# Shaping a minibinder for pyridoxamine 5'-phosphate oxidase

A lysine sits between a proline and a histidine in a loop of bacterial pyridoxamine 5'-phosphate oxidase, its long side chain ending in a positive charge. It belongs to the site considered here, along with a few strands and loops bearing tyrosines, another proline and a glutamate. The binder is a helical miniprotein of 91 residues.

The target sequence is: MGMMETLEERWNRHEGPAVFSTVDPDGTPNAIYVGELRLDAGRGFVIADHYFDKTRRNIDGGSRGSLLFIDGDGKAFQAKGSLSYHTEGPVFHEMKGWQNPKHPGNAAVVLEVEELYSGAEKLAGVS

The starting binder is: GIRDMVRVLIEIAEEAGETDLVATLEELLEEAKTTPPSEIIQSVLEAIEDVVDSAEPETIFDLLDTVVNLGGENMTAQHGALHAKVRARAR

Structure prediction before any mutation:
């Protein structure tokens, strides 16, 4: 079973908000809660940017990303990979379609998933 | 920012007929001009907690989701714990 299939199975059972982590060029991490996001099998996670601040600056600076989520059994998973920031185009417009219309939806952040972890165990990925 | 989050919370509370919560959130909207965002989030979560047993669960979930979706960059671990507590009580 491939990484994205495993990730889909675990994500479909996730509960609660996820934690999205980025780093600045000095290596200082920033971690925030995110709740409005979708897993897209062709892209990875698409995360709605409503009011990102330090996180947005880290993405602009070339940060990779990590998304930590918890499944219904209380097990933690991390999806790690590269980030891209979209204010137009197909992923942005698709995000505008599924986001809560009361929220600004300033951008769609794509976390292209390269590695998947459960705790210390790497479940999948190249690197 | 944080004040926009509070405005959205007011809209949700108004649509649900939660007049006491609306009044509290309107006070917090004014306080947000001078109060750090993390303190506003704490007060918002406490205000939601105050109505959790009487409000419709769907309303509570919408309010809590809004705090995470619009305020998540300003949430502390203590806010995450309070958020989870209130969500569990809303069933």
């Amino acid at each position: 079973m491939g990484m994205m299939e495993t990730l889909e199975e675990r994500w479909n059972r996730h509960e609660g908000p996820a934690v999205f982590s980025t780093v600045d060029p000095d290596g200082t991490p920033n971690a925030i809660y995110v709740g409005e996001l979708r897993l897209d099998a062709g892209r990875g996670f698409v995360i709605a940017d409503h009011y990102f601040d330090k996180t947005r600056r880290n993405i602009d600076g070339g940060s990779r990303g990590s998304l930590l989520f918890i499944d219904g059994d209380g097990k933690a998973f991390q999806a790690k990979g590269s980030l891209s920031y979209h204010t137009e185009g197909p992923v942005f417009h698709e995000m505008k379609g599924w986001q809560n219309p009361k929220h600004p939806g300033n951008a769609a952040v794509v976390l292209e998933v390269e590695e998947l972890y459960s705790g210390a165990e790497k479940l999948a990925g190249v690197s | 920012g944080i004040r926009d989050m509070v405005r959205v919370l007011i809209e949700i509370a108004e649509e649900a007929g939660e007049t006491d919560l609306v009044a509290t959130l309107e006070e917090l909207l004014e306080e947000a001009k001078t109060t750090p965002p993390s303190e506003i989030i704490q007060s918002v979560l406490e205000a939601i907690e105050d109505v959790v047993d009487s409000a419709e669960p769907e309303t509570i979930f919408d309010l809590l989701d809004t705090v995470v979706n619009l305020g998540g960059e300003n949430m502390t671990a203590q806010h995450g714990a309070l958020h989870a507590k209130v969500r569990a009580r809303a069933r």

All structures here are computed, as is every judgment of whether a replacement helps, hurts or leaves binding unchanged; nothing is measured. Each design is built on the best design so far and compared with it.

## Helix 1 and the loop after helix 4

What happens when the binder takes E73M and G80E together? E73 lies in the loop after helix 4 and G80 in helix 5. Neither has known contacts, because the starting binder cannot be placed reliably on the target. Predicted binding is weaker. This design has no reliable placement either, so contacts offer no explanation, and both replacements are dropped.

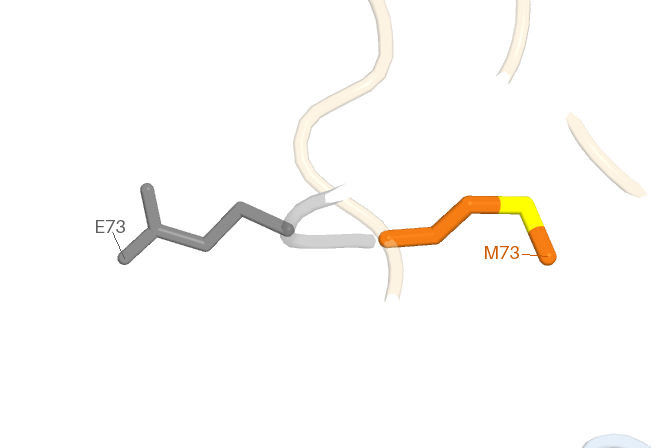
E73M, with the old binder overlaid on the new pose and no target residue near enough to draw; close-ups show old side chains in gray, new ones in orange and target residues in blue. Only one of the repeated predictions is pictured each time, with dashes for its possible hydrogen bonds; the description keeps to bonds found in a majority of the models.

How does V8Q fare, putting an amide in place of a helix 1 valine with no established partner? It is expected to help. The binder now adopts a credible pose, with Q8 lying against the target's K102 and hydrogen bonding to its backbone. Valine's side chain cannot make that bond, which may be what helps locate the helix. Q8 is carried forward.

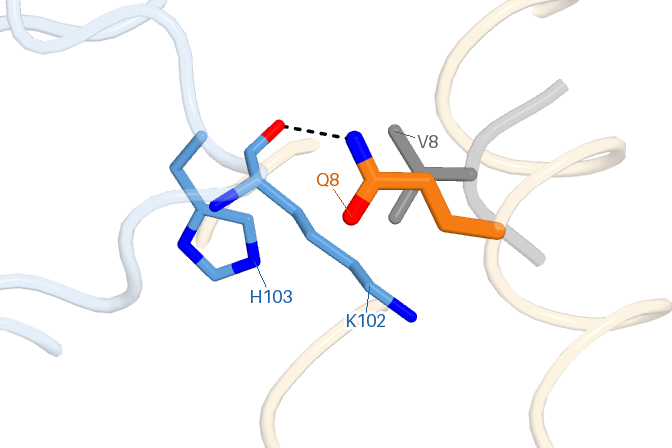
V8Q beside target residues K102 and H103.

What about E73Q, which removes a charge but keeps the shape? The binder's E73 hydrogen bonds to the target's N30 and T55 and to the backbone of D53, K54 and T55. It also touches I32, F52, D53 and K54, with its charge close to the like charge of D53. Predicted binding is much weaker, and the pose becomes uncertain. A carboxylate is a strong acceptor for backbone NH groups, and that probably outweighs any repulsion from D53. E73 stays.

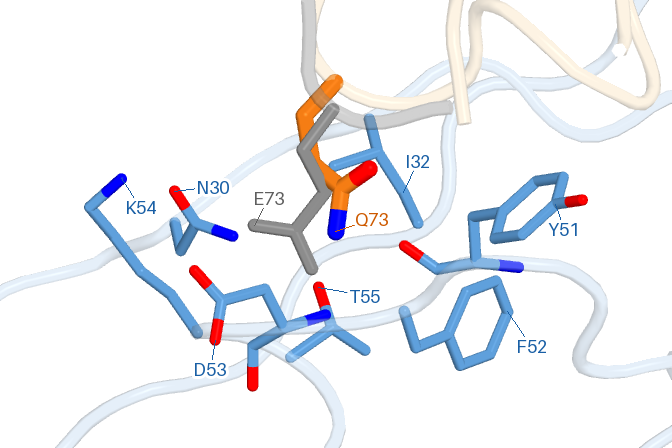
E73Q overlaid on the earlier pose, among target residues N30, I32 and Y51 through T55.

## The surface around the target's Y33

What does V68Y do in helix 4, where the binder's valine rests against the target's P17, Y33 and V34? It is expected to hurt badly. No dependable pose remains, likely because a tyrosine ring needs more room than this spot offers to a compact valine.

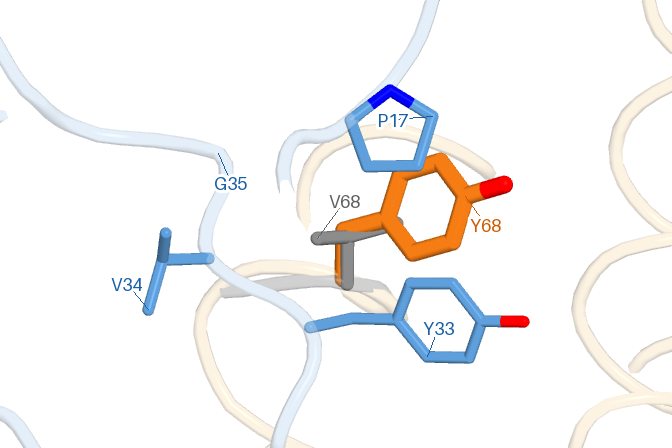
V68Y with target residues P17, Y33, V34 and G35.

And A77P with G80A, at helix 5 positions that only graze the target's Y33? Predicted binding is stronger, and both are kept. P77 still only brushes Y33, while A80 settles against it. Elsewhere the binder's E15 gains a salt bridge to K102, though its G1 loses a hydrogen bond to Y51, E73 loses one to the T55 backbone, and H83 leaves P17. Alanine's methyl group may improve the packing, and proline may steady the start of the helix, but their contributions cannot be separated.

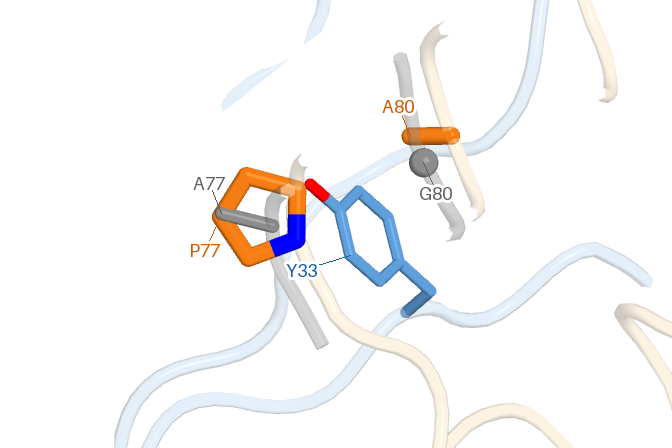
G80A and A77P next to the target's Y33.

How does the binder respond to G72Y, at a loop glycine whose backbone hydrogen bonds to the backbone of the target's Y33? Predicted binding is far weaker, with no trustworthy placement. Glycine allows close approach and unusual backbone angles, and a tyrosine could interfere with either.

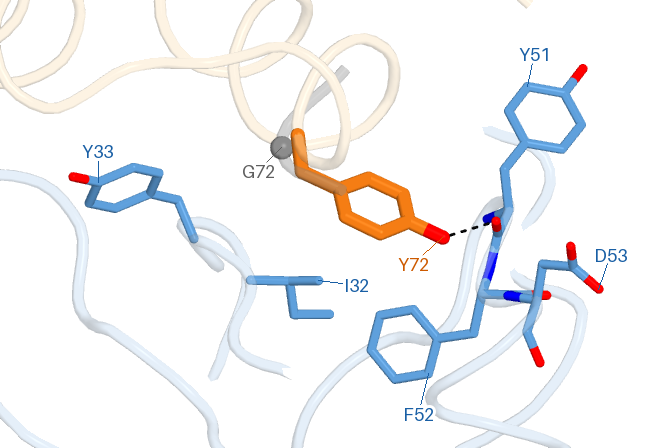
G72Y near target residues I32, Y33, Y51, F52 and D53.

## The side facing the target's K102 and Y51

What comes of Q8F, where the binder's glutamine touches K102 and bonds to its backbone? This replacement is expected to hurt a great deal. F8 still lies against the lysine, but the hydrogen bond is gone. Together with the starting valine, this suggests that the position needs a polar group and that nonpolar contact is no substitute.

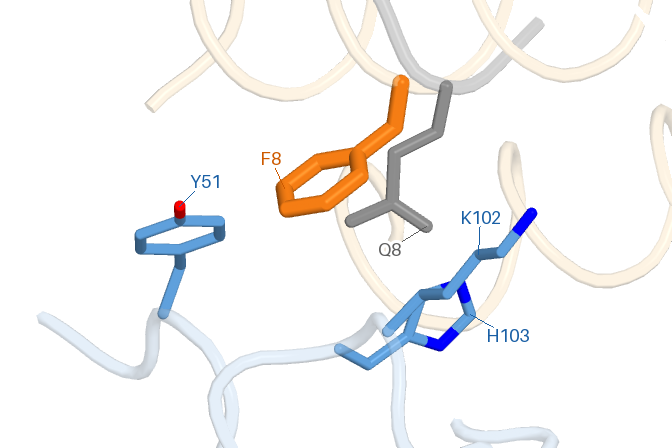
Q8F with target residues Y51, K102 and H103.

What about L70F in helix 4, where the binder's leucine meets the target's H50, Y51 and H103? Predicted binding comes out stronger, so F70 joins the best design so far. Of those partners it keeps only Y51, and the contacts shift elsewhere too. The binder's I12 and D62 now touch K102, and D62 hydrogen bonds to N100. Meanwhile its D4 lets go of Y51, and Q8 keeps its backbone bond but no longer leans on K102. The gain could come from pairing aromatic rings, from the slightly different seating, or both.

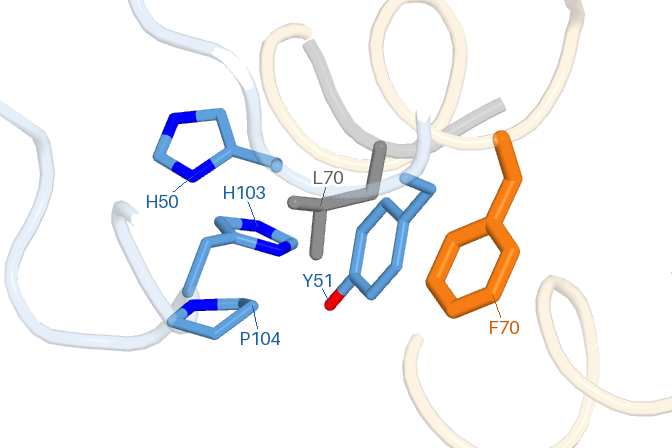
L70F among target residues H50, Y51, H103 and P104.

## Along helix 4, the loop and helix 5

What does N74D do at a binder loop position with no lasting target contact? It is expected to hurt severely. D74 finds no steady partner either. The backbone bond between the binder's G72 and Y33, absent in the best design so far, reappears, but Q8 loses its bond to K102 and E73 its bond to N30. A new negative charge beside E73 may disturb the loop, though the contacts do not establish the cause.

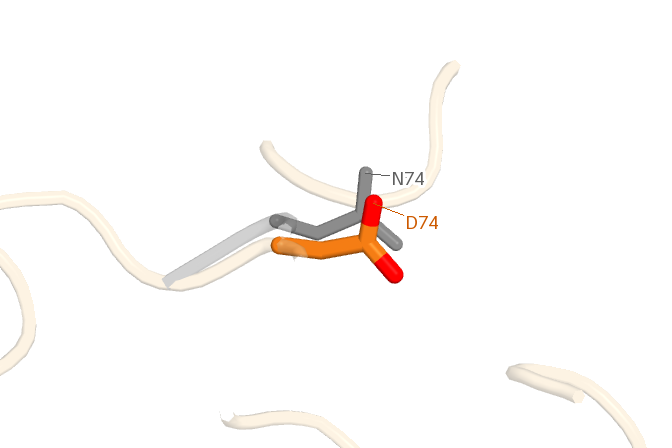
N74D, with no target residue close enough to draw.

How do D65N and A80M fare as a pair? The binder's D65, in helix 4, hydrogen bonds to the target's N100 and touches the like-charged E36, while A80 now rests on P17 and Y33. Predicted binding is much weaker, and the binder can no longer be placed with confidence. Methionine may be too long for the space, or asparagine may be a poorer partner for N100. Either could be responsible.

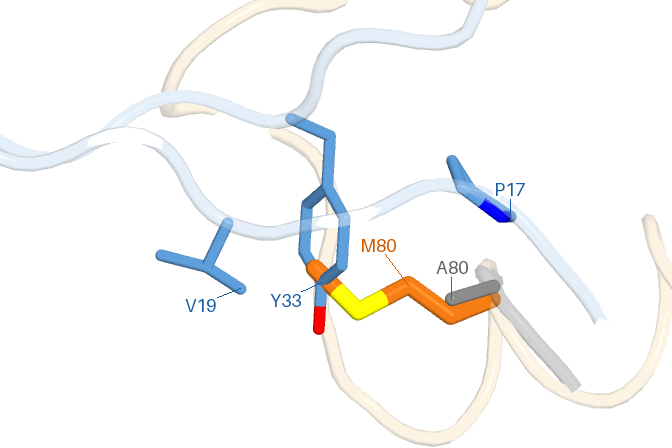
A80M overlaid on the earlier pose, near target residues P17, V19 and Y33.

What follows from H83F, at a helix 5 histidine that is back in contact with the target's P17? The exchange of rings is expected to hurt considerably. F83 still touches P17, but the binder's V68 loses P17 and gains G35. G72 bonds to the Y33 backbone, and E73 trades its bond to N30 for one to the D53 backbone. The larger, less polar ring seems to shift the binder into a less favorable seat.

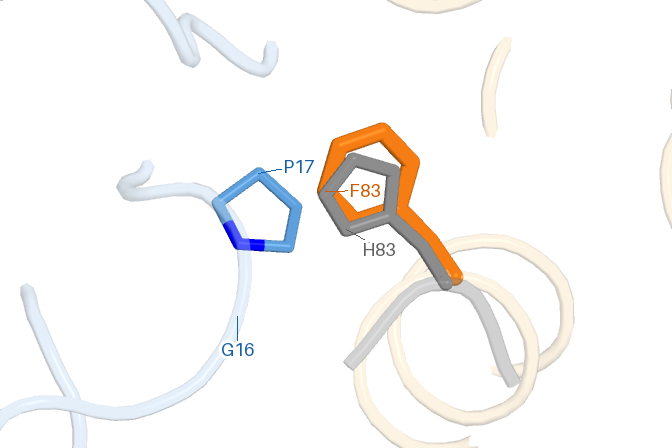
H83F beside target residues G16 and P17.

And N69E in helix 4? The binder's asparagine hydrogen bonds to the target's E36 and H103 and nestles against H50, Y51 and H103. Predicted binding is far weaker, and no clear pose emerges. Asparagine can both donate and accept hydrogen bonds, whereas glutamate is longer, normally cannot donate, and would probably repel E36.

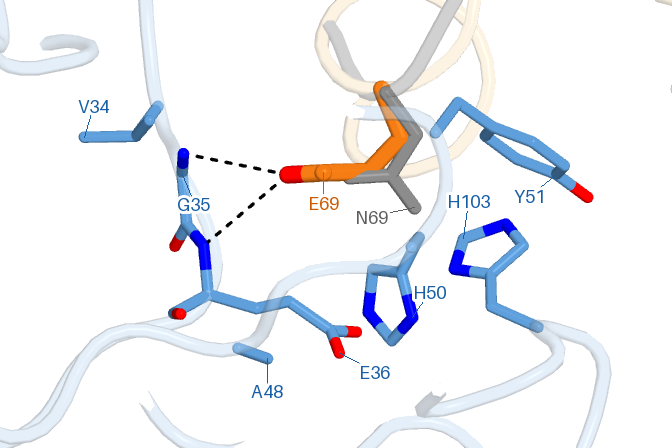
N69E surrounded by target residues including E36, H50, Y51 and H103.

What happens with F70K and A80G, given that the binder's F70 touches Y51 and its A80 touches P17 and Y33? Together they are expected to hurt. K70 still reaches Y51, but G80 only skims G16, P17 and Y33, and E73 loses its bond to N30. Losing the ring and losing the methyl group are both plausible costs.

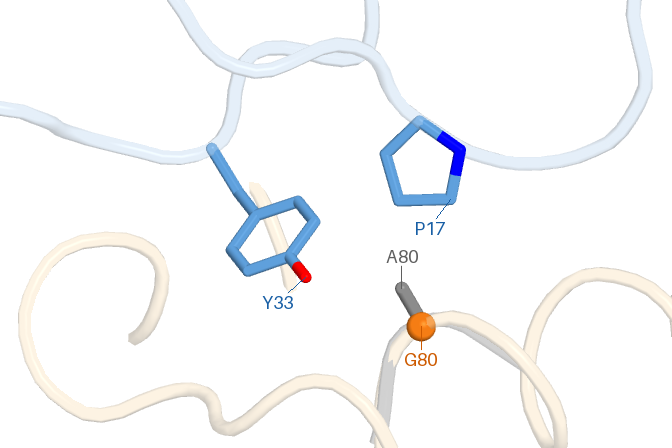
A80G with target residues P17 and Y33.

How about Q8E with A80V, changing the binder's hydrogen bond partner for the K102 backbone and its contact with P17 and Y33? Predicted binding is much weaker, without a reliable pose. If Q8 donates to a backbone carbonyl, glutamate could not take over, and branched valine may crowd Y33 or strain helix 5. This design cannot tell those explanations apart.

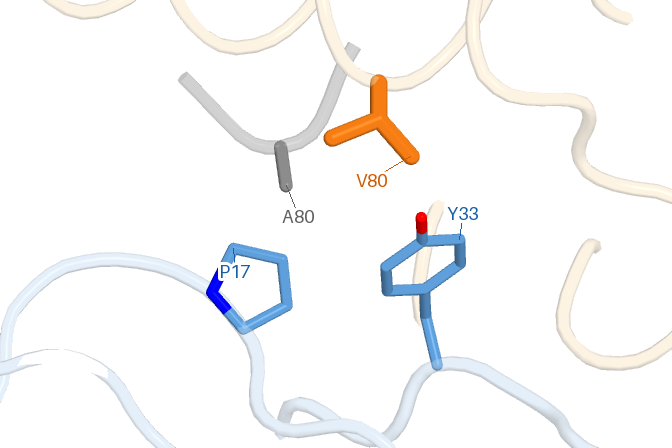
A80V against target residues P17 and Y33.

## The target's K102 and P17 loops

What does I12E do in helix 1, where the binder's isoleucine lies against K102? It is expected to help, and E12 is carried forward. The glutamate keeps that contact, with no new salt bridge evident. Extra negative charge near the lysine may be favorable, but the contacts alone do not explain the gain.

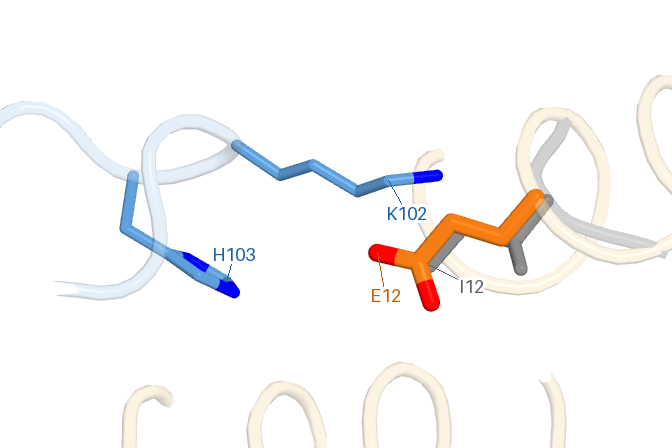
I12E beside target residues K102 and H103.

What about D62E, which lengthens an acidic side chain in helix 4? The binder's D62 hydrogen bonds to N100, touches K102 and forms a salt bridge with it. Predicted binding is weaker. E62 makes only glancing contact with those residues, so the extra methylene probably puts the carboxylate out of position.

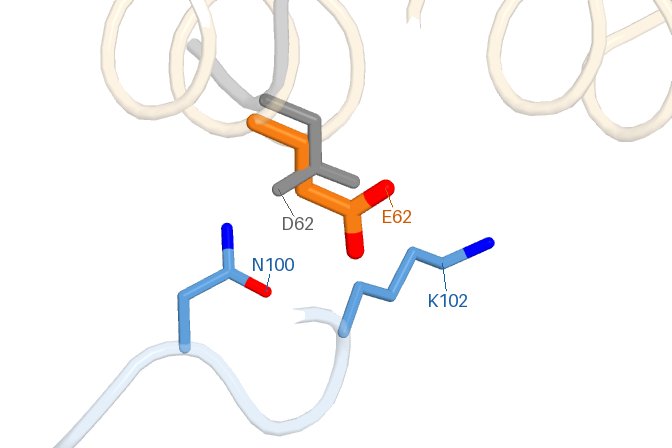
D62E with target residues N100 and K102.

How does H83M fare, putting a flexible chain where the binder's histidine meets P17? It is expected to hurt greatly, and the pose is no longer dependable. Since phenylalanine also does poorly here, histidine's combination of a small ring and polarity may matter, although no hydrogen bond is seen to account for it.

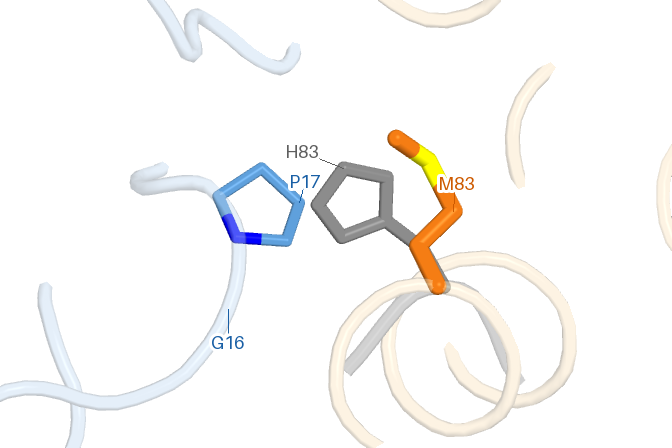
H83M near target residues G16 and P17.

## The interface as a whole

The best design overall carries V8Q, I12E, L70F, A77P and G80A. Its predicted binding is far stronger than that of the starting binder, and its modelled interface is confident.

Its sequence is: GIRDMVRQLIEEAEEAGETDLVATLEELLEEAKTTPPSEIIQSVLEAIEDVVDSAEPETIFDLLDTVVNFGGENMTPQHAALHAKVRARAR

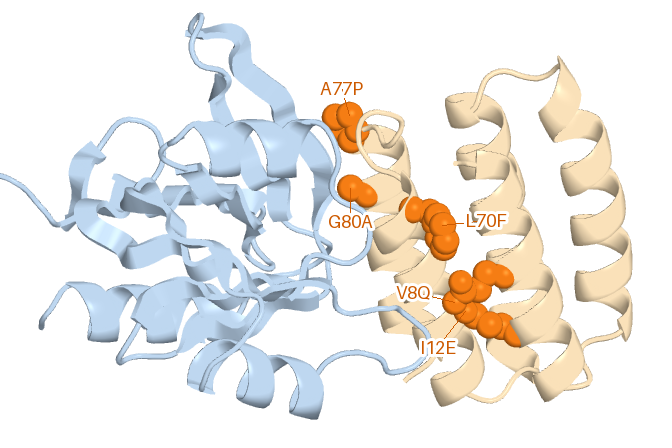
The final complex, with the target in pale blue, the binder in pale orange and side chains that differ from the start as orange spheres.

Around the target's N100, K102 and H103, the predictions favor polar and acidic side chains of the right length. On the binder, that means glutamine at 8 for the K102 backbone, glutamate at 12 and a short aspartate at 62. E15 adds a salt bridge to K102, D65 bonds to N100 and T66 to H103. Nearby, they favor asparagine at binder position 69 between the target's E36 and H103, and phenylalanine at 70 against Y51.

On the target's P17 and Y33 surface, the predictions favor a close fit from the binder's V68, A80 and H83, with M75 also touching Y33 and P77 nearby. Every design with a residue larger than alanine at 80 fares worse, though each carries a second replacement. In the binder's loop, they favor glycine at 72, a charged glutamate at 73 reaching the target's N30 and I32, and a neutral asparagine at 74.

The replacements to avoid, by these predictions, are bulky rings at binder positions 68 and 72, nonpolar side chains at 8 and 83, and new negative charges at 69 and 74.